# An antibody Fv against a FeoC domain protein

How does an antibody grip a surface that mixes positive charge, exposed hydrophobic side chains and bare loop backbone? Each invites different chemistry, and all must be met from a single docking position. That is the problem posed by this site on the HTH-type FeoC domain-containing transcriptional regulator from Pararhodospirillum. Every structure and binding effect described here is computed, and none is measured.

Target sequence, possibly one domain of the protein: MILQRLKTTLRTRREASLGDLSREMEAAPEAVETMLDHWIARGQVEKRAPACSKSGCSCGKKTDGALYVWTGT

Starting Fv: VH: EVQLVESGGGLVQPDGSLRLSCAVSGYSIFSDYRWNWIRQAPGKGLEWVASVLNNGNKRYNPSVKGRITISRDDSKNTFYLQMNSLRAEDTAVYYCARLIDDDGVEAFGVWGQGTLVTVSS VL: DIQLTQSPSSLSASVGDRVTITCRASQSVQDIFSTYLNWYQQKPGKAPKLLIYAASTLQSGVPSRFSGSGSGTDFTLTISSLQPEDFATYYCQQGRNLLWTFGQGTKVEIK

Structure prediction before any mutation:
């Protein structure tokens, strides 16, 4: 199931960008965001600003989106 | 394994205050689970009161908003329910409970044995 | 908020009877992830014990005579052959909306 795969992926990595998760799940970023928002509301995932500053993201990687962190076990 | 033990119940006057404690053993309350208070008036059903979430955010049943505060002390592995302006309808057994970690469940899997709060004139 | 109404409020039954309890939600307790409808057993003087979660999944250690079914707003707890230890009050509970609510309870008494 995509939900279990996404949870397991993020839980194992502890953190990942939206773009990385979307590519690995082979799902639209919007669908992945809906799944992540479910866990965020329940306190299991935390959304953070993109990993790099504006200067660090000038190489065209800005589309990877927000960073998501697994706060559970 | 994981155990939750409530304390601090007792008899209190109307408009009084009381602080309940839930001591957790077998697991750290730091960061991972949603910790809750649930109450049951004598002969009545169950009512969720408050939660503290993994990220430290707190949620309250609207029926108790403004009178009740949930808090945690990670150094004592304990979380609390501060109750103010107590009324007769607050008379109940107060349970602490942990929500299950699994996705799509939102069920209370571990419970304490409860502590009785009686609000009387 | 989501209100849960159980039926019946109480019932009397004999050991060996099949018992059915229903729970109706004022709005759906289901989304694309799960069905957030759970069942508890509570005996006098004791804390509730989780029996069934996600409508139909048996909690570890719960006897197989307990089963749950339903979707959306209408749910059922069934005890296929009532045992002496099953005389208790049963509650449904929803967790869809982070405002956890319980049904009013169904007391199962010995006939």
């Amino acid at each position: 199931m995509i939900l279990q795969r996404l949870k397991t992926t993020l839980r194992t990595r502890r953190e990942a960008s939206l773009g990385d998760l979307s590519r690995e799940m082979e799902a639209a970023p919007e669908a992945v965001e809906t799944m992540l928002d479910h866990w965020i509301a329940r306190g299991q995932v935390e959304k953070r600003a993109p990993a790099c500053s504006k200067s660090g993201c000038s190489c065209g990687k800005k589309t990877d989106g927000a960073l998501y962190v697994w706060t559970g076990t | 394994e994981v155990q939750l033990v409530e304390s601090g119940g007792g008899l209190v006057q109307p408009d009084g205050s009381l602080r309940l404690s839930c001591a957790v053993s077998g697991y750290s309350i730091f960061s991972d689970y949603r910790w809750n208070w649930i109450r049951q008036a004598p002969g009545k059903g169950l009512e969720w009161v408050a939660s503290v979430l993994n990220n430290g955010n707190k949620r309250y049943n609207p029926s108790v908003k403004g009178r009740i505060t949930i808090s945690r002390d990670d150094s004592k592995n304990t979380f609390y329910l501060q109750m103010n302006s107590l009324r007769a309808e607050d008379t109940a057994v107060y349970y602490c409970a942990r929500l299950i970690d699994d996705d799509g469940v939102e069920a209370f899997g571990v419970w304490g044995q409860g502590t009785l709060v009686t609000v009387s004139s | 908020d989501i209100q849960l109404t159980q039926s019946p409020s109480s019932l009397s039954a004999s050991v060996g009877d099949r018992v059915t309890i229903t729970c109706r939600a004022s709005q759906s307790v289901q989304d694309i992830f799960s069905t957030y409808l759970n069942w508890y057993q509570q005996k006098p003087g004791k804390a509730p014990k989780l029996l069934i979660y996600a409508a139909s999944t048996l909690q570890s250690g719960v006897p197989s005579r307990f089963s749950g079914s339903g979707s959306g707003t209408d749910f059922t707890l069934t005890i296929s052959s009532l045992q002496p230890e099953d005389f208790a009050t049963y509650y449904c509970q929803q967790g869809r909306n982070l405002l956890w609510t319980f049904g009013q309870g169904t007391k199962v008494e010995i006939k």

HC and LC mark the antibody's heavy and light chains, each numbered sequentially; residues with neither label belong to the target. Each candidate is built from and compared with the baseline, the best design so far.

## The loops around Lys7, Trp39 and Arg42

The first candidate swaps HC Asp103 to Tyr and HC Gly104 to Arg. In CDR-H3, the aspartate forms a salt bridge with Lys7 and a hydrogen bond with Trp39, while the glycine makes no lasting contact. Predicted affinity falls. No reliable pose emerges, plausibly because an acid is removed and a positive charge added near Lys7.

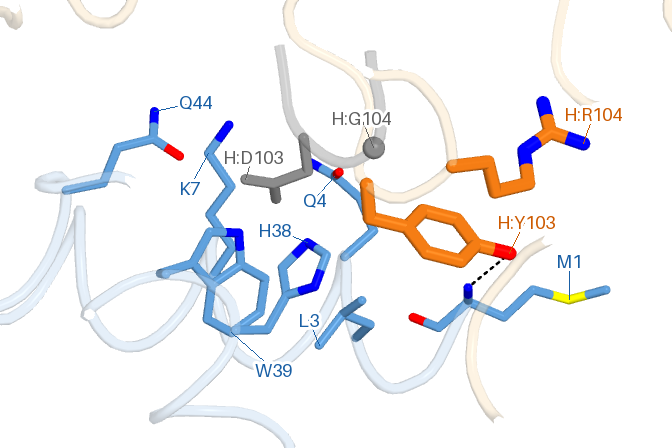
HC Asp103 to Tyr and HC Gly104 to Arg near Lys7, His38 and Trp39, with old side chains gray, new ones orange and target residues blue. Here and below, any dashes link polar atoms that lie close in one sampled model; the text counts only contacts that most of the models share.

Next come HC Ser31 to Glu, HC Asn54 to Asp and HC Asp102 to Asn. The serine is free of the target, the asparagine grazes Thr71 and Gly72, and the aspartate brushes Lys7. This candidate is predicted to bind more weakly. Its placement is uncertain, and such light contacts do not explain the loss.

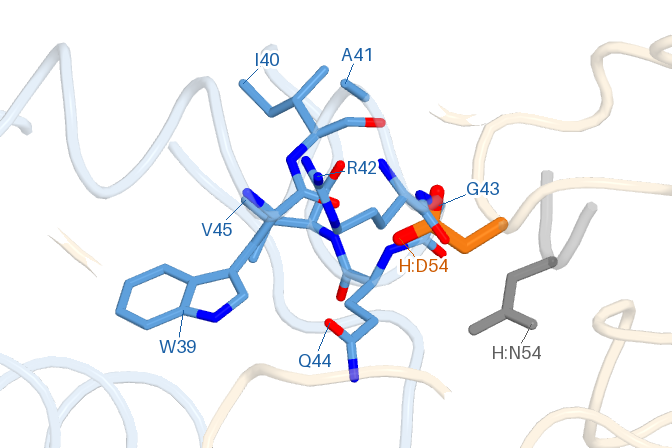
HC Asn54 to Asp, overlaid on the baseline pose beside Arg42, Gly43 and Gln44.

Another candidate combines HC Asn54 to Arg, HC Asp103 to Phe and LC Tyr36 to Glu. HC Asn54 skims Thr71 and Gly72, HC Asp103 holds Lys7 and Trp39, and the tyrosine just reaches His38 and Arg42. It is expected to be a weaker binder. The docking is unresolved; losing the acid beside Lys7 may again contribute.

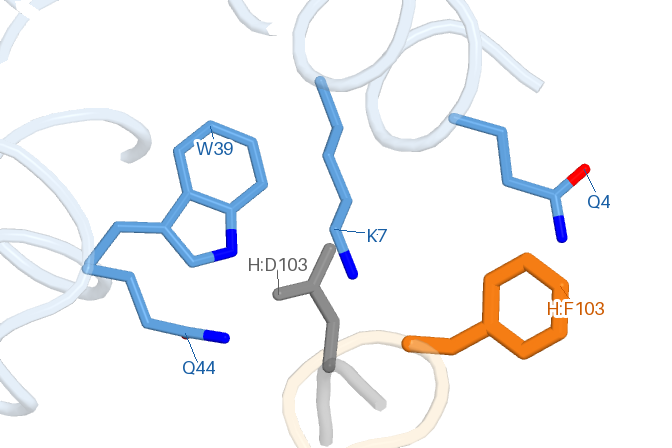
HC Asp103 to Phe, overlaid on the baseline pose near Lys7 and Trp39.

HC Ile29 to Ser and HC Leu99 to Ile, both without steady target contact, accompany LC Leu98 to Ile, where the CDR-L3 leucine rests on Ala41 and Arg42. Predicted affinity falls, with no dependable pose. Isoleucine branches closer to the backbone and may fit that patch poorly, though the HC swaps could also disturb their loops.

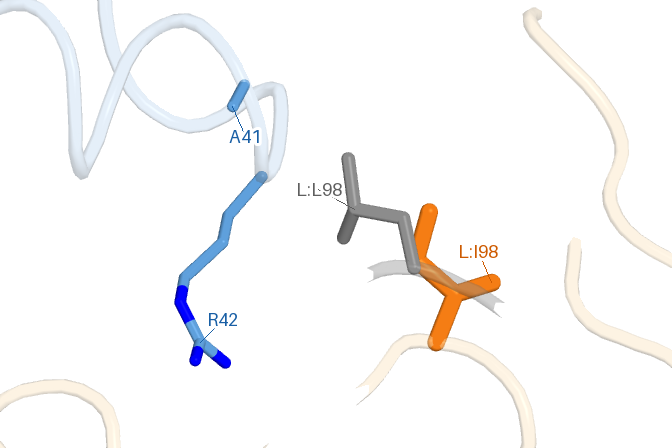
LC Leu98 to Ile beside Ala41 and Arg42.

## CDR-H2 and the Gly43 loop

Now CDR-H2 receives HC Leu53 to Phe and HC Asn54 to His. The leucine has no persistent contact, and the asparagine only grazes Thr71 and Gly72. The candidate is predicted to bind far more tightly, and both swaps enter the baseline.

HC Phe53 lies against Arg42 and Gly43, while HC His54 hydrogen-bonds to the Gly43 backbone and to Thr71. The larger rings probably bridge a gap: an aromatic face suits arginine, and histidine offers polar atoms to exposed backbone. Their separate contributions are unknown.

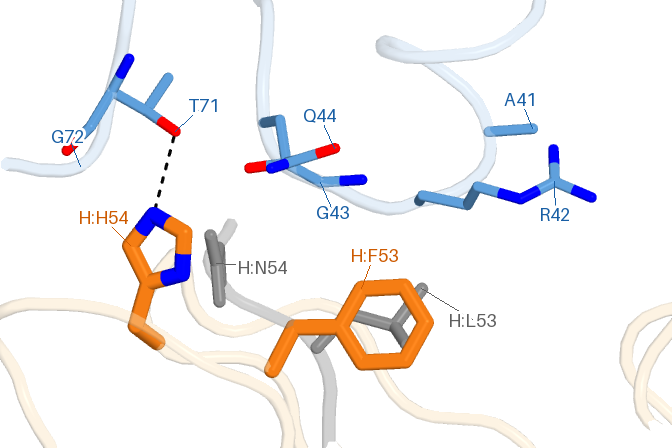
HC Leu53 to Phe and HC Asn54 to His near Arg42, Gly43 and Thr71.

HC Phe53 to Lys replaces the ring on Arg42 and Gly43, and HC Glu106 to Thr replaces the salt-bridge partner of Arg42. Predicted affinity falls sharply. No convincing complex forms, perhaps because the arginine loses both partners and faces another positive charge.

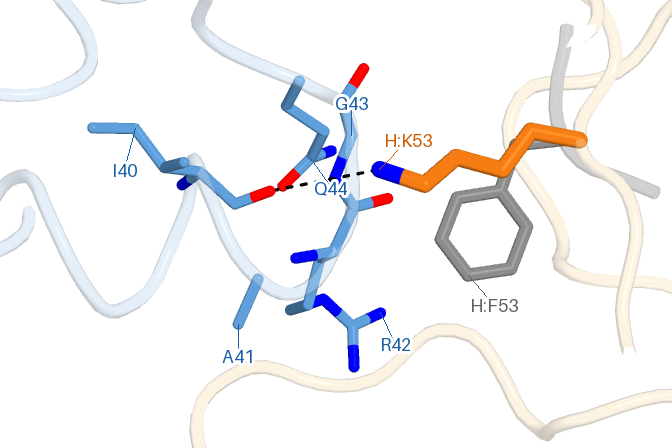
HC Phe53 to Lys beside Arg42 and Gly43.

The next swaps are HC Ser31 to Phe, HC Arg34 to Thr and HC Asn55 to Tyr. The serine brushes Thr71 through Thr73, the arginine lies against Arg42 despite their like charges, and the asparagine hydrogen-bonds to Glu46. A much weaker binder is expected. The pose is uncertain, but the added rings may crowd the interface, outweighing any relief of repulsion.

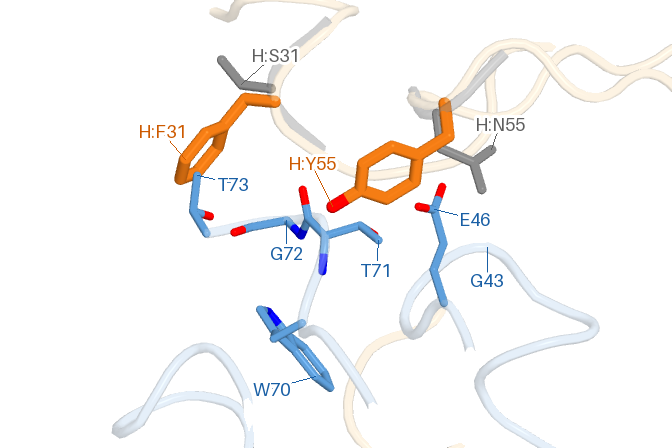
HC Ser31 to Phe and HC Asn55 to Tyr, overlaid on the baseline pose near Glu46 and Thr71 through Thr73.

## From the Leu3 patch to Thr73

HC Asp103 to Leu is paired with LC Phe33 to Lys. In this baseline the aspartate only skims Lys7, while the CDR-L1 ring covers Leu3 and His38. The pair is predicted to bind far more weakly, and cannot be placed reliably. A charged lysine is probably a poor cover for this largely hydrophobic patch.

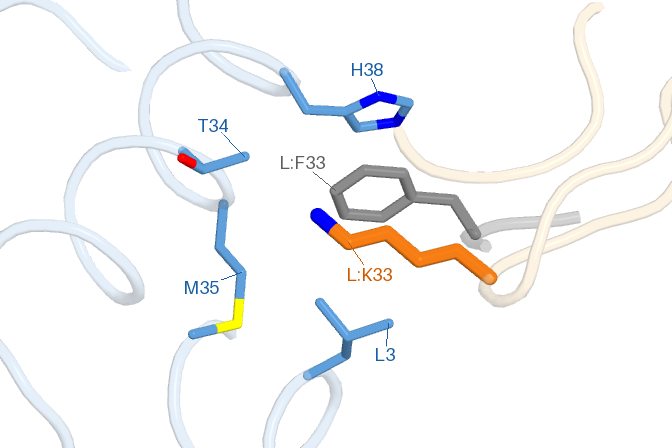
LC Phe33 to Lys, overlaid on the baseline pose near Leu3, Met35 and His38.

HC Phe53 to Leu and HC His54 to Asn restore the original residues at the contacts with Arg42, Gly43 and Thr71. With them comes LC Trp100 to Tyr, which has no steady target contact. Predicted affinity falls steeply. The docking loses definition, consistent with the CDR-H2 rings anchoring it.

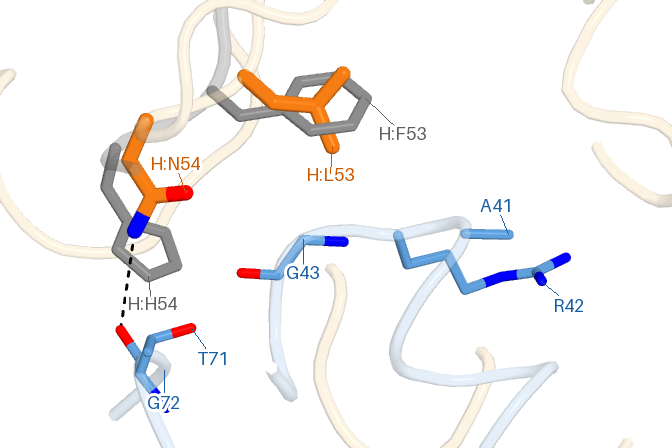
HC Phe53 to Leu and HC His54 to Asn near Arg42, Gly43 and Thr71.

CDR-H1 takes HC Ser31 to Asp and HC Asp32 to Asn. The serine grazes Thr71 through Thr73; the aspartate sits on Gly72 and hydrogen-bonds to Thr73. Predicted affinity is essentially unchanged, and the baseline stays. Both new residues brush Thr73, and HC Asn32 also skims Gln44. The lost hydrogen bonds may be dispensable, or moving the acid next door may compensate.

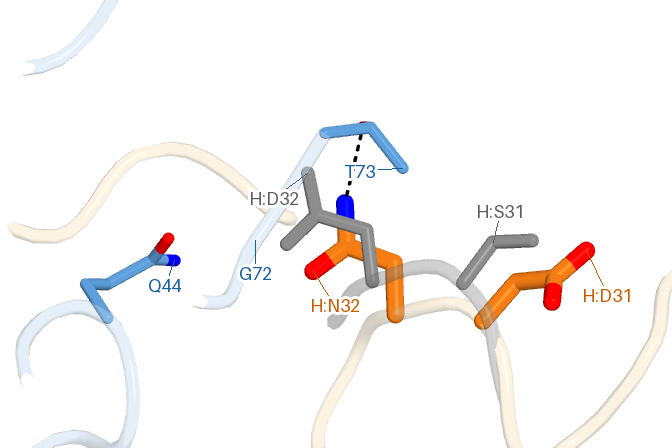
HC Ser31 to Asp and HC Asp32 to Asn near Gln44, Gly72 and Thr73.

HC Asp32 to Glu, HC Arg34 to Ile and LC Phe33 to Trp alter contacts with Gly72 and Thr73, with Arg42, and with Leu3 and His38, respectively. This candidate is predicted to bind more weakly.

HC Glu32 forms a salt bridge with Arg11, HC Ile34 loses touch with the target, and LC Trp33 adds Thr34 to its patch. Elsewhere, HC Asp102 pairs with Lys7, while CDR-H2 trades packing on Gly43 and Thr71 for other contacts. The interface appears to shift, and the new salt bridges seemingly do not repay the losses.

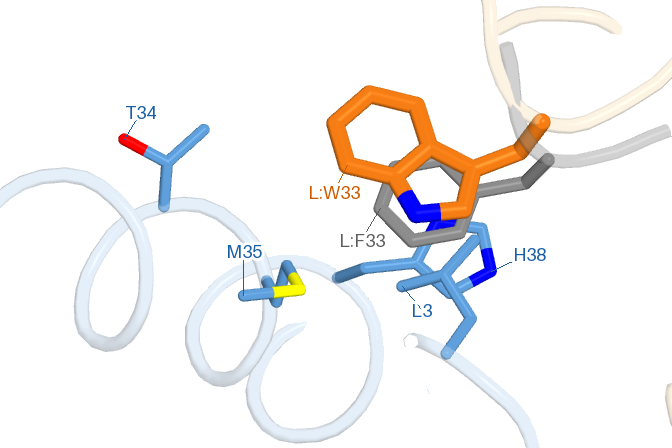
LC Phe33 to Trp among Leu3, Thr34, Met35 and His38.

LC Phe33 to Trp, on Leu3 and His38, is next combined with HC Glu106 to Gln, at the Arg42 salt bridge. Predicted affinity falls a long way, leaving no trustworthy pose. Since the previous tryptophan candidate still docks, suspicion rests on the lost charge, although the accompanying swaps differ.

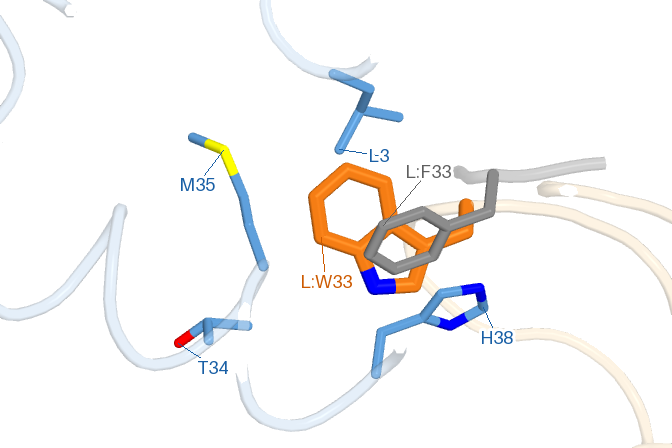
LC Phe33 to Trp facing Leu3, Met35 and His38.

## CDR-H3 and its neighbouring loops

Within CDR-H3, the swaps are HC Leu99 to Ile, HC Asp103 to Gln and HC Gly104 to Asp. Only the aspartate reaches the target, lightly, at Lys7. The result is expected to be a much stronger binder, and all three swaps carry forward.

HC Asp104 forms a salt bridge with Lys7 and hydrogen-bonds to His38 and Trp39. HC Gln103 hydrogen-bonds to Gln44, while HC Ile99 makes no steady contact. HC Tyr27 and HC Arg34 gain hydrogen bonds to Thr73 and the Arg42 backbone, though CDR-H2 gives up some packing. The acid seems better placed one position along, where it meets a charge and nearby donors together, but no swap is tested alone.

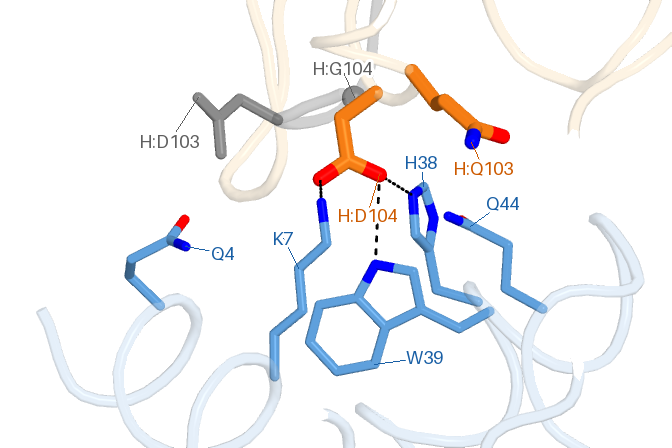
HC Asp103 to Gln and HC Gly104 to Asp near Lys7, His38, Trp39 and Gln44.

HC His54 to Asn, HC Asn55 to Lys and LC Ile32 to Val follow. The histidine bonds to Gly43 and Thr71 and rests on Gly72, the asparagine lies against Gly43, and the isoleucine meets Leu3. Predicted affinity falls markedly.

HC Lys55 gains a salt bridge with Glu46, and LC Val32 keeps Leu3, but HC Asn54 merely grazes its partners. Hydrogen bonds from HC Tyr27 to Thr73 and HC Asp104 to His38 also vanish, suggesting that the grip loosens beyond CDR-H2.

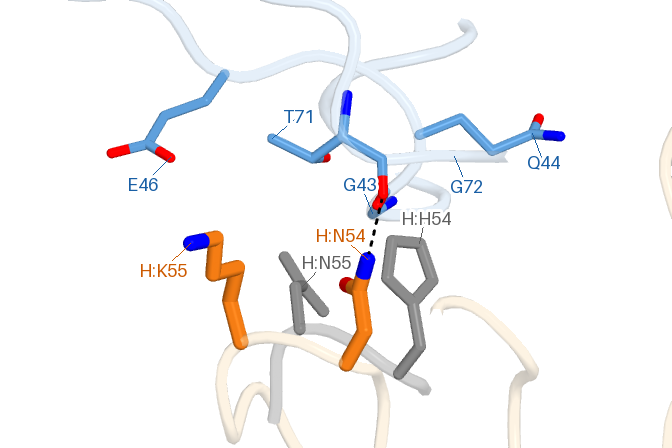
HC His54 to Asn and HC Asn55 to Lys near Gly43, Glu46 and Thr71.

HC Asp32 to Val replaces the partner of Gly72 and Thr73, and LC Phe33 to Leu replaces a ring now spanning Leu3, Met35, His38 and Trp39. The candidate is predicted to bind much more weakly. Its position is unresolved; valine's side chain cannot hydrogen-bond, and leucine probably covers less of the patch.

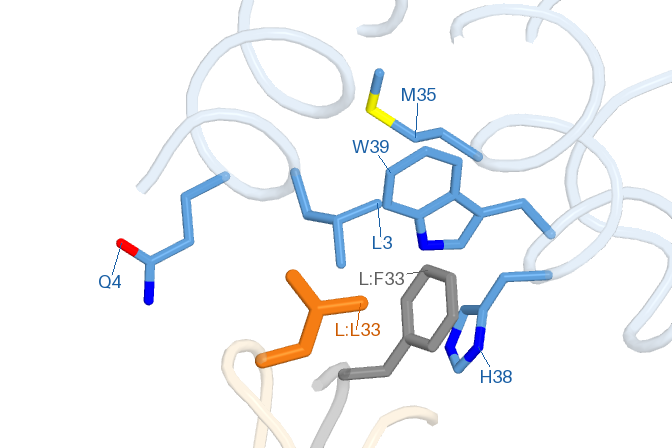
LC Phe33 to Leu near Leu3, Met35, His38 and Trp39.

HC His54 to Asn is also tried with HC Asn55 to Asp and HC Ile99 to Val. The histidine links Gly43 to Thr71 and Gly72, the asparagine rests on Gly43, and the isoleucine has no steady partner. A far weaker binder is expected.

HC Asn54 keeps a bond to the Gly43 backbone but loses Thr71, HC Asp55 only brushes Ile40 and Gly43, and HC Val99 stays clear. Asparagine may be too short to hold both target loops.

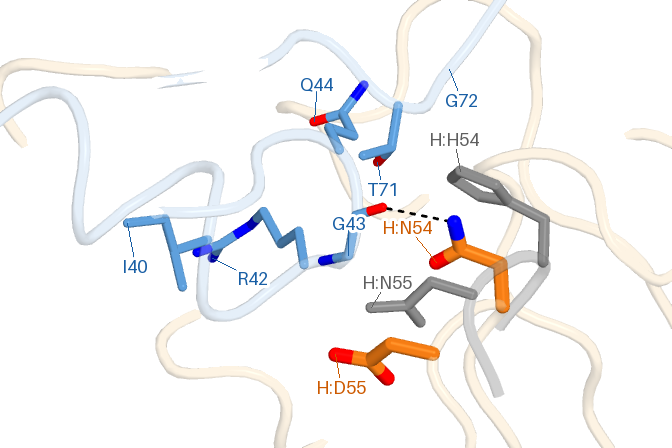
HC His54 to Asn and HC Asn55 to Asp near Ile40, Gly43 and Thr71.

## The interface as a whole

The best design carries HC Phe53, HC His54, HC Ile99, HC Gln103 and HC Asp104. It is predicted to bind far more tightly than the start, with a confidently modelled interface.

Its sequence: VH: EVQLVESGGGLVQPDGSLRLSCAVSGYSIFSDYRWNWIRQAPGKGLEWVASVFHNGNKRYNPSVKGRITISRDDSKNTFYLQMNSLRAEDTAVYYCARIIDDQDVEAFGVWGQGTLVTVSS VL: DIQLTQSPSSLSASVGDRVTITCRASQSVQDIFSTYLNWYQQKPGKAPKLLIYAASTLQSGVPSRFSGSGSGTDFTLTISSLQPEDFATYYCQQGRNLLWTFGQGTKVEIK

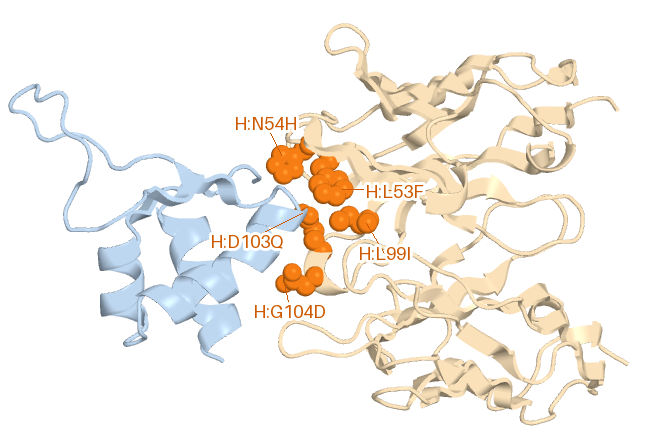
The whole final complex, with the target pale blue, the binder pale orange and side chains that differ from the start as orange spheres.

The predictions favor acids at HC 104, facing Lys7, His38 and Trp39, and at HC 106, facing Arg42, with a neutral polar residue at HC 103 for Gln44. They favor an aromatic ring at HC 53 against Arg42 and histidine at HC 54 linking Gly43 to Thr71. On the LC, phenylalanine at 33 covers the Leu3 patch and leucine at 98 meets Ala41 and Arg42. HC 32 appears to suit a small polar side chain, and HC Arg34 seems worth keeping despite its charge.

Because swaps come in groups, these preferences are inferences. The predictions argue against placing new positive charge near Lys7 or Arg42, neutralizing HC Glu106, shrinking the CDR-H2 rings, or giving up packing and hydrogen bonds for a new salt bridge.